Q: What chemical problem does this site pose for a binder?

A: The target is pseudoazurin, a small copper protein that carries electrons, and the site is mixed. Strand residues such as V16, F19 and I22, with A111, A114 and L115 on a helix, offer greasy surface. Around them sit polar and charged groups: Q118 and E117 on the helix, K21 on a strand, and D5, D8, E23 and D26 nearby. A binder has to cover the greasy parts snugly while satisfying the polar ones. Everything here, structures and verdicts alike, is computed by structure prediction; none of it has been measured.

Q: The binder is a nanobody, numbered straight along the chain, not by an antibody scheme. Here are the two sequences.
Target: MMSTDPNDPSVAMSFVPAFLKIEKGDTVIFEATQKGHNSATKKGMLPDGAKKWNGRINKSIEVTFDTDGTYGYFCVPHYSVGMVGLILVGDYSVNLEEARKVKQRGKAKKAFNALFEQADALK
Starting binder: QVKLQESGGGLVQPGGSLRLSCASSVPILRFYFTGWYRQAPGKQRELVAGILIPYGPKYADSVKGRFTISRDDAKNTVFLQMNSLTTEDTAVYYCNAKDATIRKENDYWGQGTQVTVSS

Folding the sequences together gives this model.
Amino acid sequence: MMSTDPNDPSVAMSFVPAFLKIEKGDTVIFEATQKGHNSATKKGMLPDGAKKWNGRINKSIEVTFDTDGTYGYFCVPHYSVGMVGLILVGDYSVNLEEARKVKQRGKAKKAFNALFEQADALK
Amino acid sequence: QVKLQESGGGLVQPGGSLRLSCASSVPILRFYFTGWYRQAPGKQRELVAGILIPYGPKYADSVKGRFTISRDDAKNTVFLQMNSLTTEDTAVYYCNAKDATIRKENDYWGQGTQVTVSS
């Protein structure tokens, strides 16, 4: 879910949830519930053989995950404010450390650090 | 399976303080959301404060500056510090957590703890 809620600023410029653990074969819908957002894979933050996605602004997209791994993604216009997310699929350990090593900036760095801390707690 | 247990409610005079605790039977880092809701008689349950990972704490406008949500990951406990209480804060307070792993049940609630602010 891609959201800006003027009545609840805690969901502004957010993916809700920003952290998911799913299984191979599962489908995630990035719903455009608020204007100004998209979902795109972050370079280097996907397992080998997986397909990238880059949704259009204001368009919902549907992604089916056929490859185990750790997937980092972001809202392109709102990366600098930390609008990022992490999806863990099946045996996500296969590229977890490679995904963690991708350099991030500013609020996105803090957000991804928190997401990877959650990933470490699931083991 | 997942159990959330609130404590710390009670009767307090206006202007007083209470600290609510919510102990989780599982690591709270498992949840993408942990927070507090409240429900007064005849009213809808409303969000009071929450932590939505990876974002910072958020508060209902009616409690901003008076309430502070926090958590202790090592103790698997979420707290709500409530200061400067008024009679409008009287309600049953519920702990809520939402699981990041997709399961049959992903949305967990405590039993609730009564907070009564009365002179």

A: That starting binder is the first running best. Each step is judged against the running best at that moment, and a change is carried forward only if it is predicted to do better.

Q: Start with CDR2 and CDR3. Is the variant with I53L and K98E together predicted to strengthen or weaken binding to the target?

A: Neither; predicted binding stays about the same, so the start remains the running best. Binder I53, in CDR2, lies against target Q118, and L53 does too. K98, in CDR3, has no lasting contact with the target, and neither does E98. The contact between binder P54 and target A111 drops out. Leucine and isoleucine are similar in size and greasiness, which probably explains why so little changes at 53.

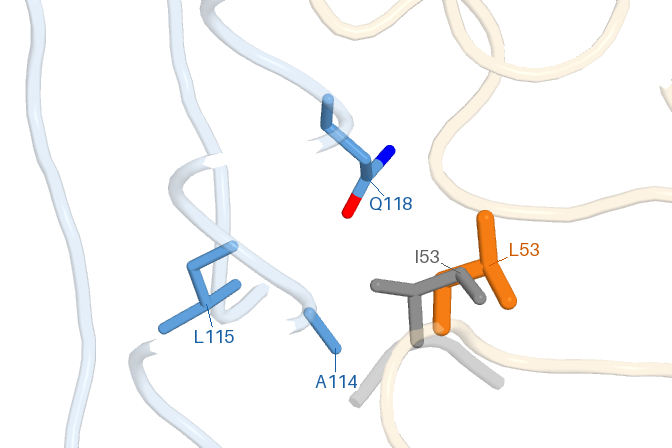
Binder I53L, with the old side chain in gray, the new one in orange and target residues A114, L115 and Q118 in blue. Only one of the repeated predictions is pictured each time, with dashes for its possible hydrogen bonds; only those that persist from model to model count as bonds in the text.

Q: Would A100F with T101E, both in CDR3, hurt how this binder sticks to the target?

A: Yes, the pair is predicted to hurt, and the start stays the running best. In the start, A100 sits against target F19 and its backbone hydrogen-bonds with the backbone of K21, while T101 rests on K21. With both changes, the model can't settle on a reliable placement, so there are no new contacts to trust. Phenylalanine is far bulkier than alanine and may not fit, but T101E changed too, so the blame can't be divided.

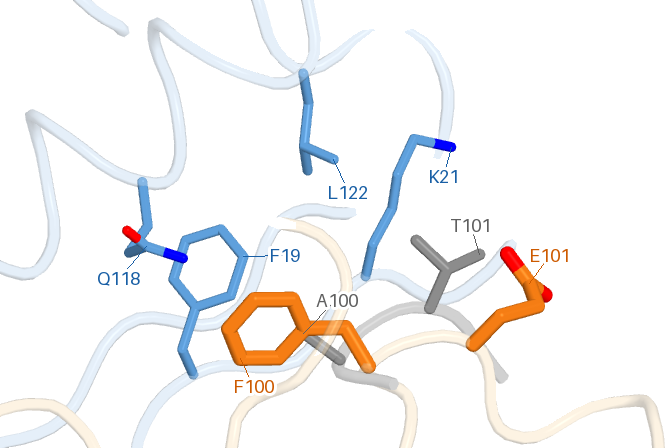
Binder A100F and T101E, shown with target residues F19, K21, Q118 and L122.

Q: Does the Y55T variant, in CDR2, enhance binding of the binder to the target?

A: No, binding is predicted to be essentially unaltered, and the running best doesn't change. Y55 lies against target S14 and A18, and its side chain hydrogen-bonds to the backbone of F15. T55 is smaller and hydrogen-bonds to S14 instead. The binder also shifts in its predicted pose, and R30 loses its contact with target L122. One polar contact replacing another may be part of why the result is level.

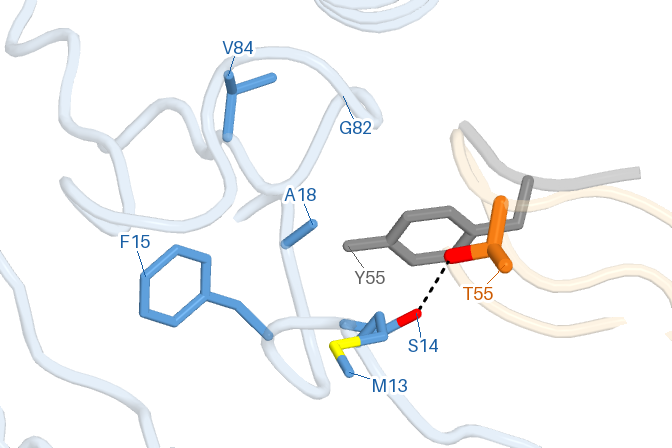
Binder Y55T, shown with target residues M13, S14, F15, A18, G82 and V84.

Q: Sorry for my English, but I want to ask: after F31A in CDR1 and P54V in CDR2, made together, is the binding to the target going down?

A: Yes, it is predicted to go down, and by a lot. The start is still the running best. F31 gives a hydrogen bond from its backbone to target Q118, and P54 nestles against A111 and L115 on the target's helix. The new interface isn't predicted reliably enough to read. Valine is greasy like proline but lacks its rigid ring, which might matter; still, F31A came along with it, so neither change can be singled out.

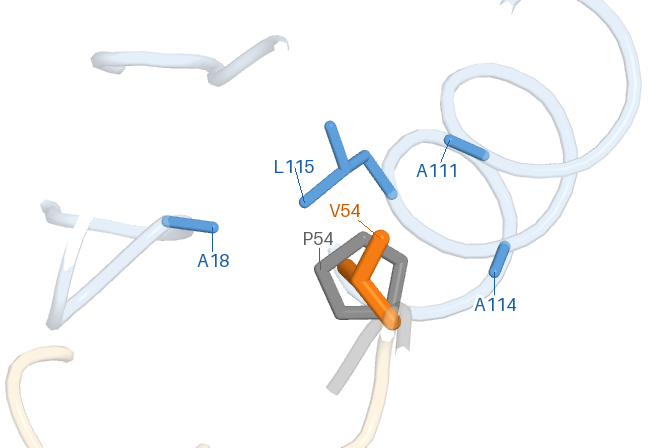
Binder P54V, shown with target residues A18, A111, A114 and L115.

Q: Could you possibly give me your verdict on L29W plus Y32F, both in CDR1: a help, a hindrance, or neither for binding the target?

A: A hindrance, according to the prediction, so the start holds its place. L29 hydrogen-bonds to target Q118 through its backbone and puts its side chain against A121. Y32 covers P17. Neither W29 nor F32 gets a dependable placement. Tryptophan is much larger than leucine and could crowd the helix, but this pair doesn't show which change does the damage.

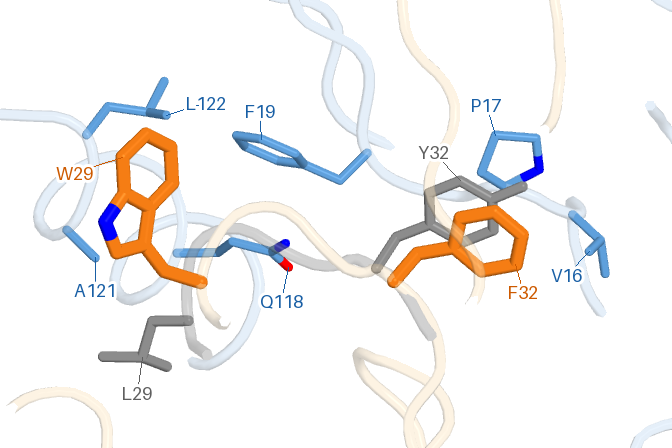
Binder L29W and Y32F, shown with target residues V16, P17, F19, Q118, A121 and L122.

Q: Back to CDR2. Is the P54S variant predicted to strengthen or weaken binding to the target?

A: Predicted to weaken it, by a large margin, and the running best is unchanged. This time position 54 changes alone, so the loss belongs to it. P54 covers target A111 and L115, and with S54 the model no longer finds a convincing interface. Serine is small and polar, so it likely offers that greasy patch too little.

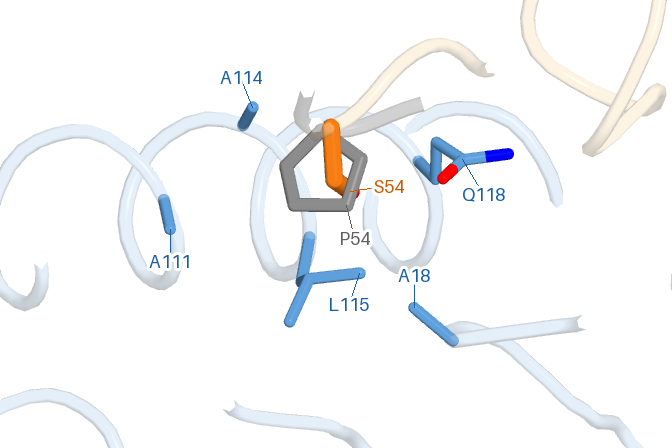
Binder P54S, shown with target residues A18, A111, A114, L115 and Q118.

Q: Would R30I in CDR1, together with Y55F in CDR2, hurt how this binder sticks to the target?

A: Yes, it's predicted to hurt, so the start is kept. R30 lies along target L122. Y55 touches S14 and A18 and hydrogen-bonds to the backbone of F15. The new pose is too uncertain to read contacts from. Phenylalanine has no hydroxyl, so F55 can't make that bond, but Y55T gave it up as well and stayed level. The missing bond alone therefore looks like a weak explanation, and R30I may share the cost.

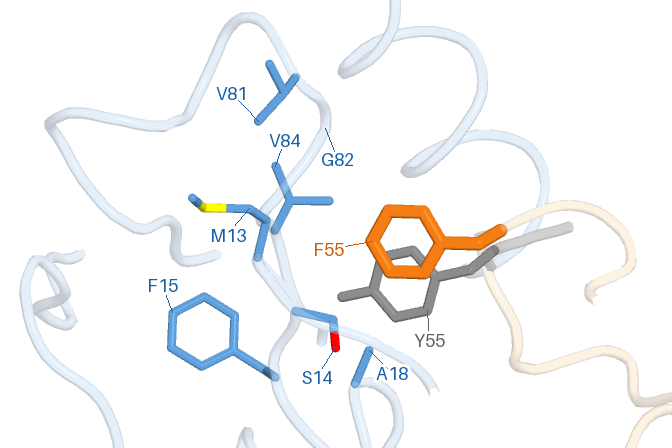
Binder Y55F, shown with target residues M13, S14, F15, A18, V81, G82 and V84.

Q: Does the A100L variant, in CDR3, enhance binding of the binder to the target?

A: No, it is predicted to reduce binding sharply. The running best is still the start. A100 sits against target F19, with its backbone paired to that of K21. L100 leaves the model without a trustworthy interface. Because this change is made alone, it suggests that the space beside F19 is tight and that a side chain larger than alanine's doesn't fit well.

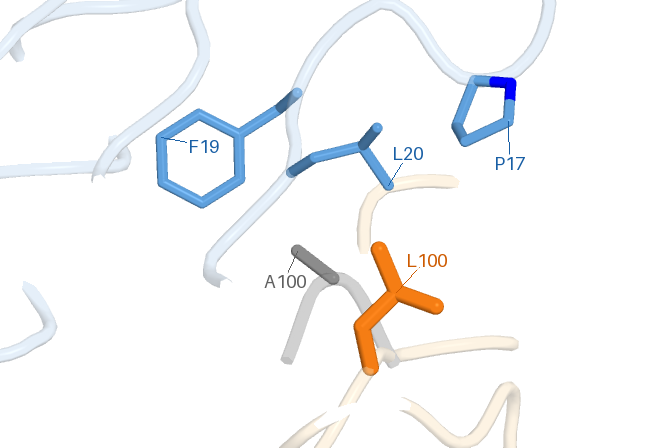
Binder A100L, shown with target residues P17, F19 and L20.

Q: Sorry for my English, but I want to ask: after the Y55L mutation in CDR2, is the binding to the target going down?

A: No, it is predicted to stay level, and the start remains the running best. L55 keeps the contact with target S14 but gives up the one with A18 and the hydrogen bond to the backbone of F15. As with Y55T, a smaller side chain is tolerated, which suggests that no single contact made by Y55 is decisive.

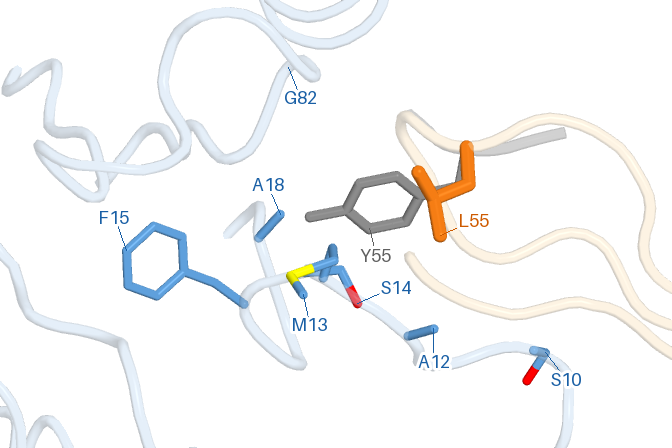
Binder Y55L, shown with target residues S10, A12, M13, S14, F15, A18 and G82.

Q: Could you possibly give me your verdict on Y32W, in CDR1: a help, a hindrance, or neither for binding the target?

A: A help, by prediction, and Y32W is carried forward into a new running best. Y32 lies against target P17; W32 covers both P17 and V16. Tryptophan's broader aromatic surface probably suits this greasy stretch of strand and loop.

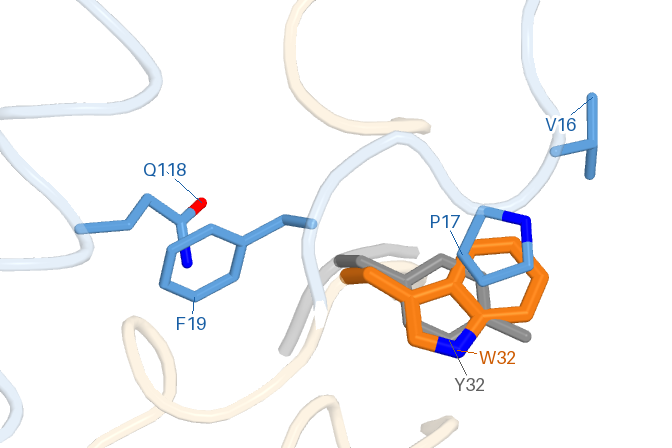
Binder Y32W, shown with target residues V16, P17, F19 and Q118.

Q: With W32 in place, is the P54Y variant, in CDR2, predicted to strengthen or weaken binding to the target?

A: Predicted to weaken it, again by a large margin, so the running best keeps P54. The proline's contacts with target A111 and L115 give way to a placement the model can't support. Tyrosine is much bulkier than proline and may not fit against the helix. Serine failed here too, at the small and polar end, so both size and greasiness seem to count.

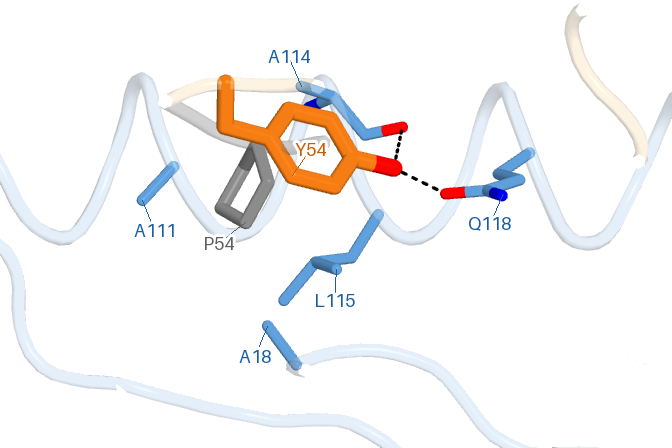
Binder P54Y, shown with target residues A18, A111, A114, L115 and Q118.

Q: Would L52I in CDR2 and I102V in CDR3, made together, hurt how this binder sticks to the target?

A: No, the pair should help, according to the prediction, and both changes join W32 in the running best. I52 keeps the contact with target V16 that L52 had. V102 keeps the backbone pairing with K21 and now also touches I22. Elsewhere, L29 gains a contact with E117. The greasy match between V102 and I22 may contribute, but the two changes weren't separated, so neither earns the credit alone.

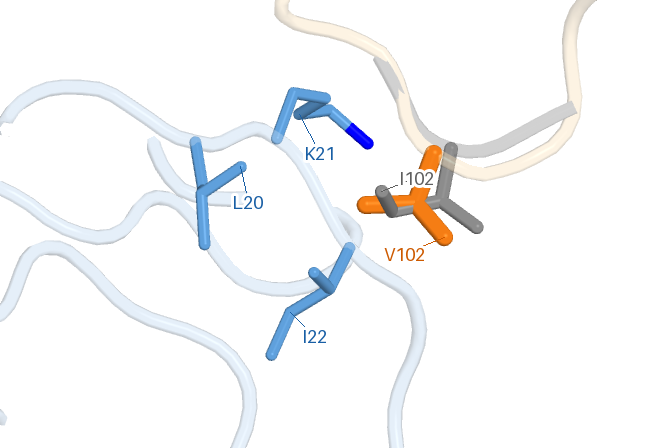
Binder I102V, shown with target residues L20, K21 and I22.

Q: Does the I53A variant, in CDR2, enhance binding of the binder to the target?

A: Yes, it is predicted to enhance binding, and A53 enters the running best. That is surprising from the contacts: I53 lies against target A114 and Q118, while A53 makes only slight contact with A18 and Q118. The contacts don't explain the gain. One possibility is that a bulky greasy side chain gains little beside polar Q118, so a small one costs nothing there.

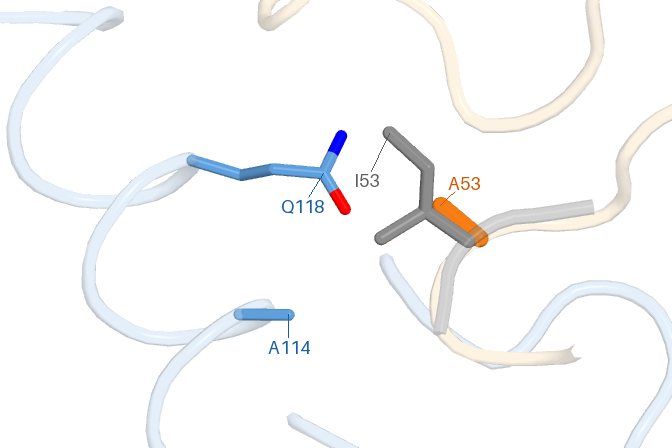
Binder I53A, shown with target residues A114 and Q118.

Q: Sorry for my English, but I want to ask: after the A100V mutation in CDR3, is the binding to the target going down?

A: Yes, it is predicted to go far down, and the running best keeps A100. Here the new contacts can be read, and they look fine: V100 still touches target F19, adds L122, and keeps the backbone pairing with K21. So the contacts don't account for the loss. Crowding is a reasonable guess, since valine is bulkier than alanine and the still larger leucine also failed here.

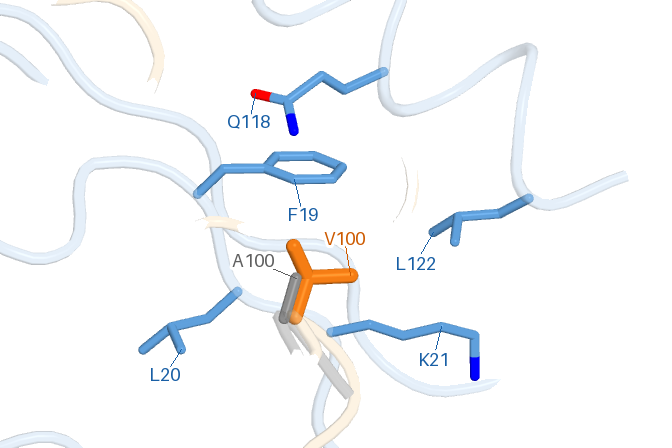
Binder A100V, shown with target residues F19, L20, K21, Q118 and L122.

Q: Could you possibly give me your verdict on I52L with A53L, both in CDR2: a help, a hindrance, or neither for binding the target?

A: A hindrance, and a large one by prediction, so the running best stands. L52 still touches target V16, and L53 lies against Q118, where A53 made only slight contact. Meanwhile, Y55 loses its contact with F15. Two larger or reshaped side chains next to each other may disturb their neighbor, but the pair doesn't reveal which one matters more.

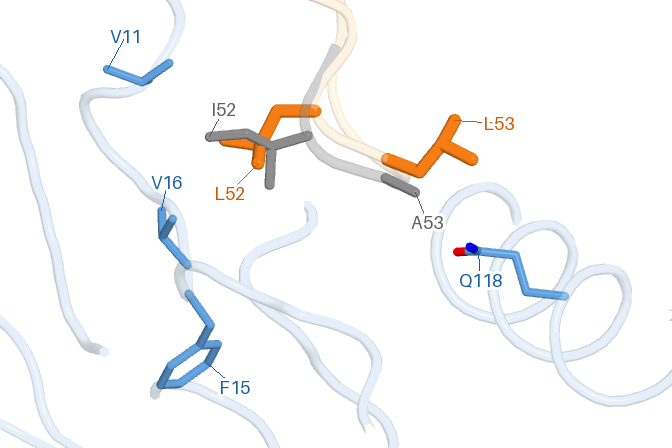
Binder I52L and A53L, shown with target residues V11, F15, V16 and Q118.

Q: That was the last step. Which design comes out on top?

A: The one carrying Y32W, L52I, I102V and I53A. It is predicted to bind far better than the start, with a confidently modelled interface. W32 now reaches target V16, P17 and F19. Around the edge, K58 forms a salt bridge with D5, K64 with D8, and R103 with D26. Whether it really binds is unknown.
Best design: QVKLQESGGGLVQPGGSLRLSCASSVPILRFWFTGWYRQAPGKQRELVAGIIAPYGPKYADSVKGRFTISRDDAKNTVFLQMNSLTTEDTAVYYCNAKDATVRKENDYWGQGTQVTVSS

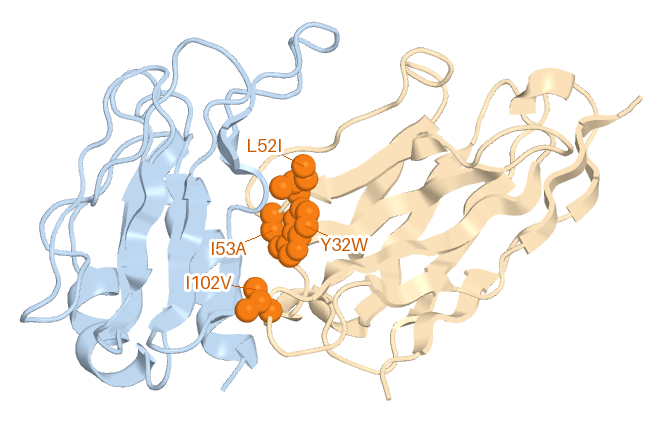
The whole complex, with the target in pale blue, the binder in pale orange and the side chains that differ from the start as orange spheres.

Q: So what does this target want from a binder?

A: The predictions favor a few habits. At 32, use a broad aromatic: tryptophan over V16 and P17 is the clearest gain from a single change. At 54, keep proline against A111 and L115; serine and tyrosine each cost a lot alone, and valine failed alongside F31A. At 100, keep alanine beside F19, since valine and leucine are both heavily penalized and phenylalanine failed in a pair.

At 53, small is favored: alanine helps, while leucine is level in one pair and poor in another. Isoleucine at 52 and valine at 102 look good together, though their separate worth is unknown. Position 55 is forgiving, as threonine and leucine both hold level; phenylalanine was tried only with R30I, and that pair did worse.

Keep the backbone hydrogen bonds from L29 and F31 to Q118, and the pairing of 100 and 102 with K21. Positive side chains at 58, 64 and 103 suit the target's acidic D5, D8 and D26. Avoid adding negative charge near E117, where the binder's D73 already sits close with the same charge; no step tested that residue. Above all, avoid bulk where the fit is tight, and don't judge a change by its contacts alone: A100V kept its contacts and was still predicted to be far worse.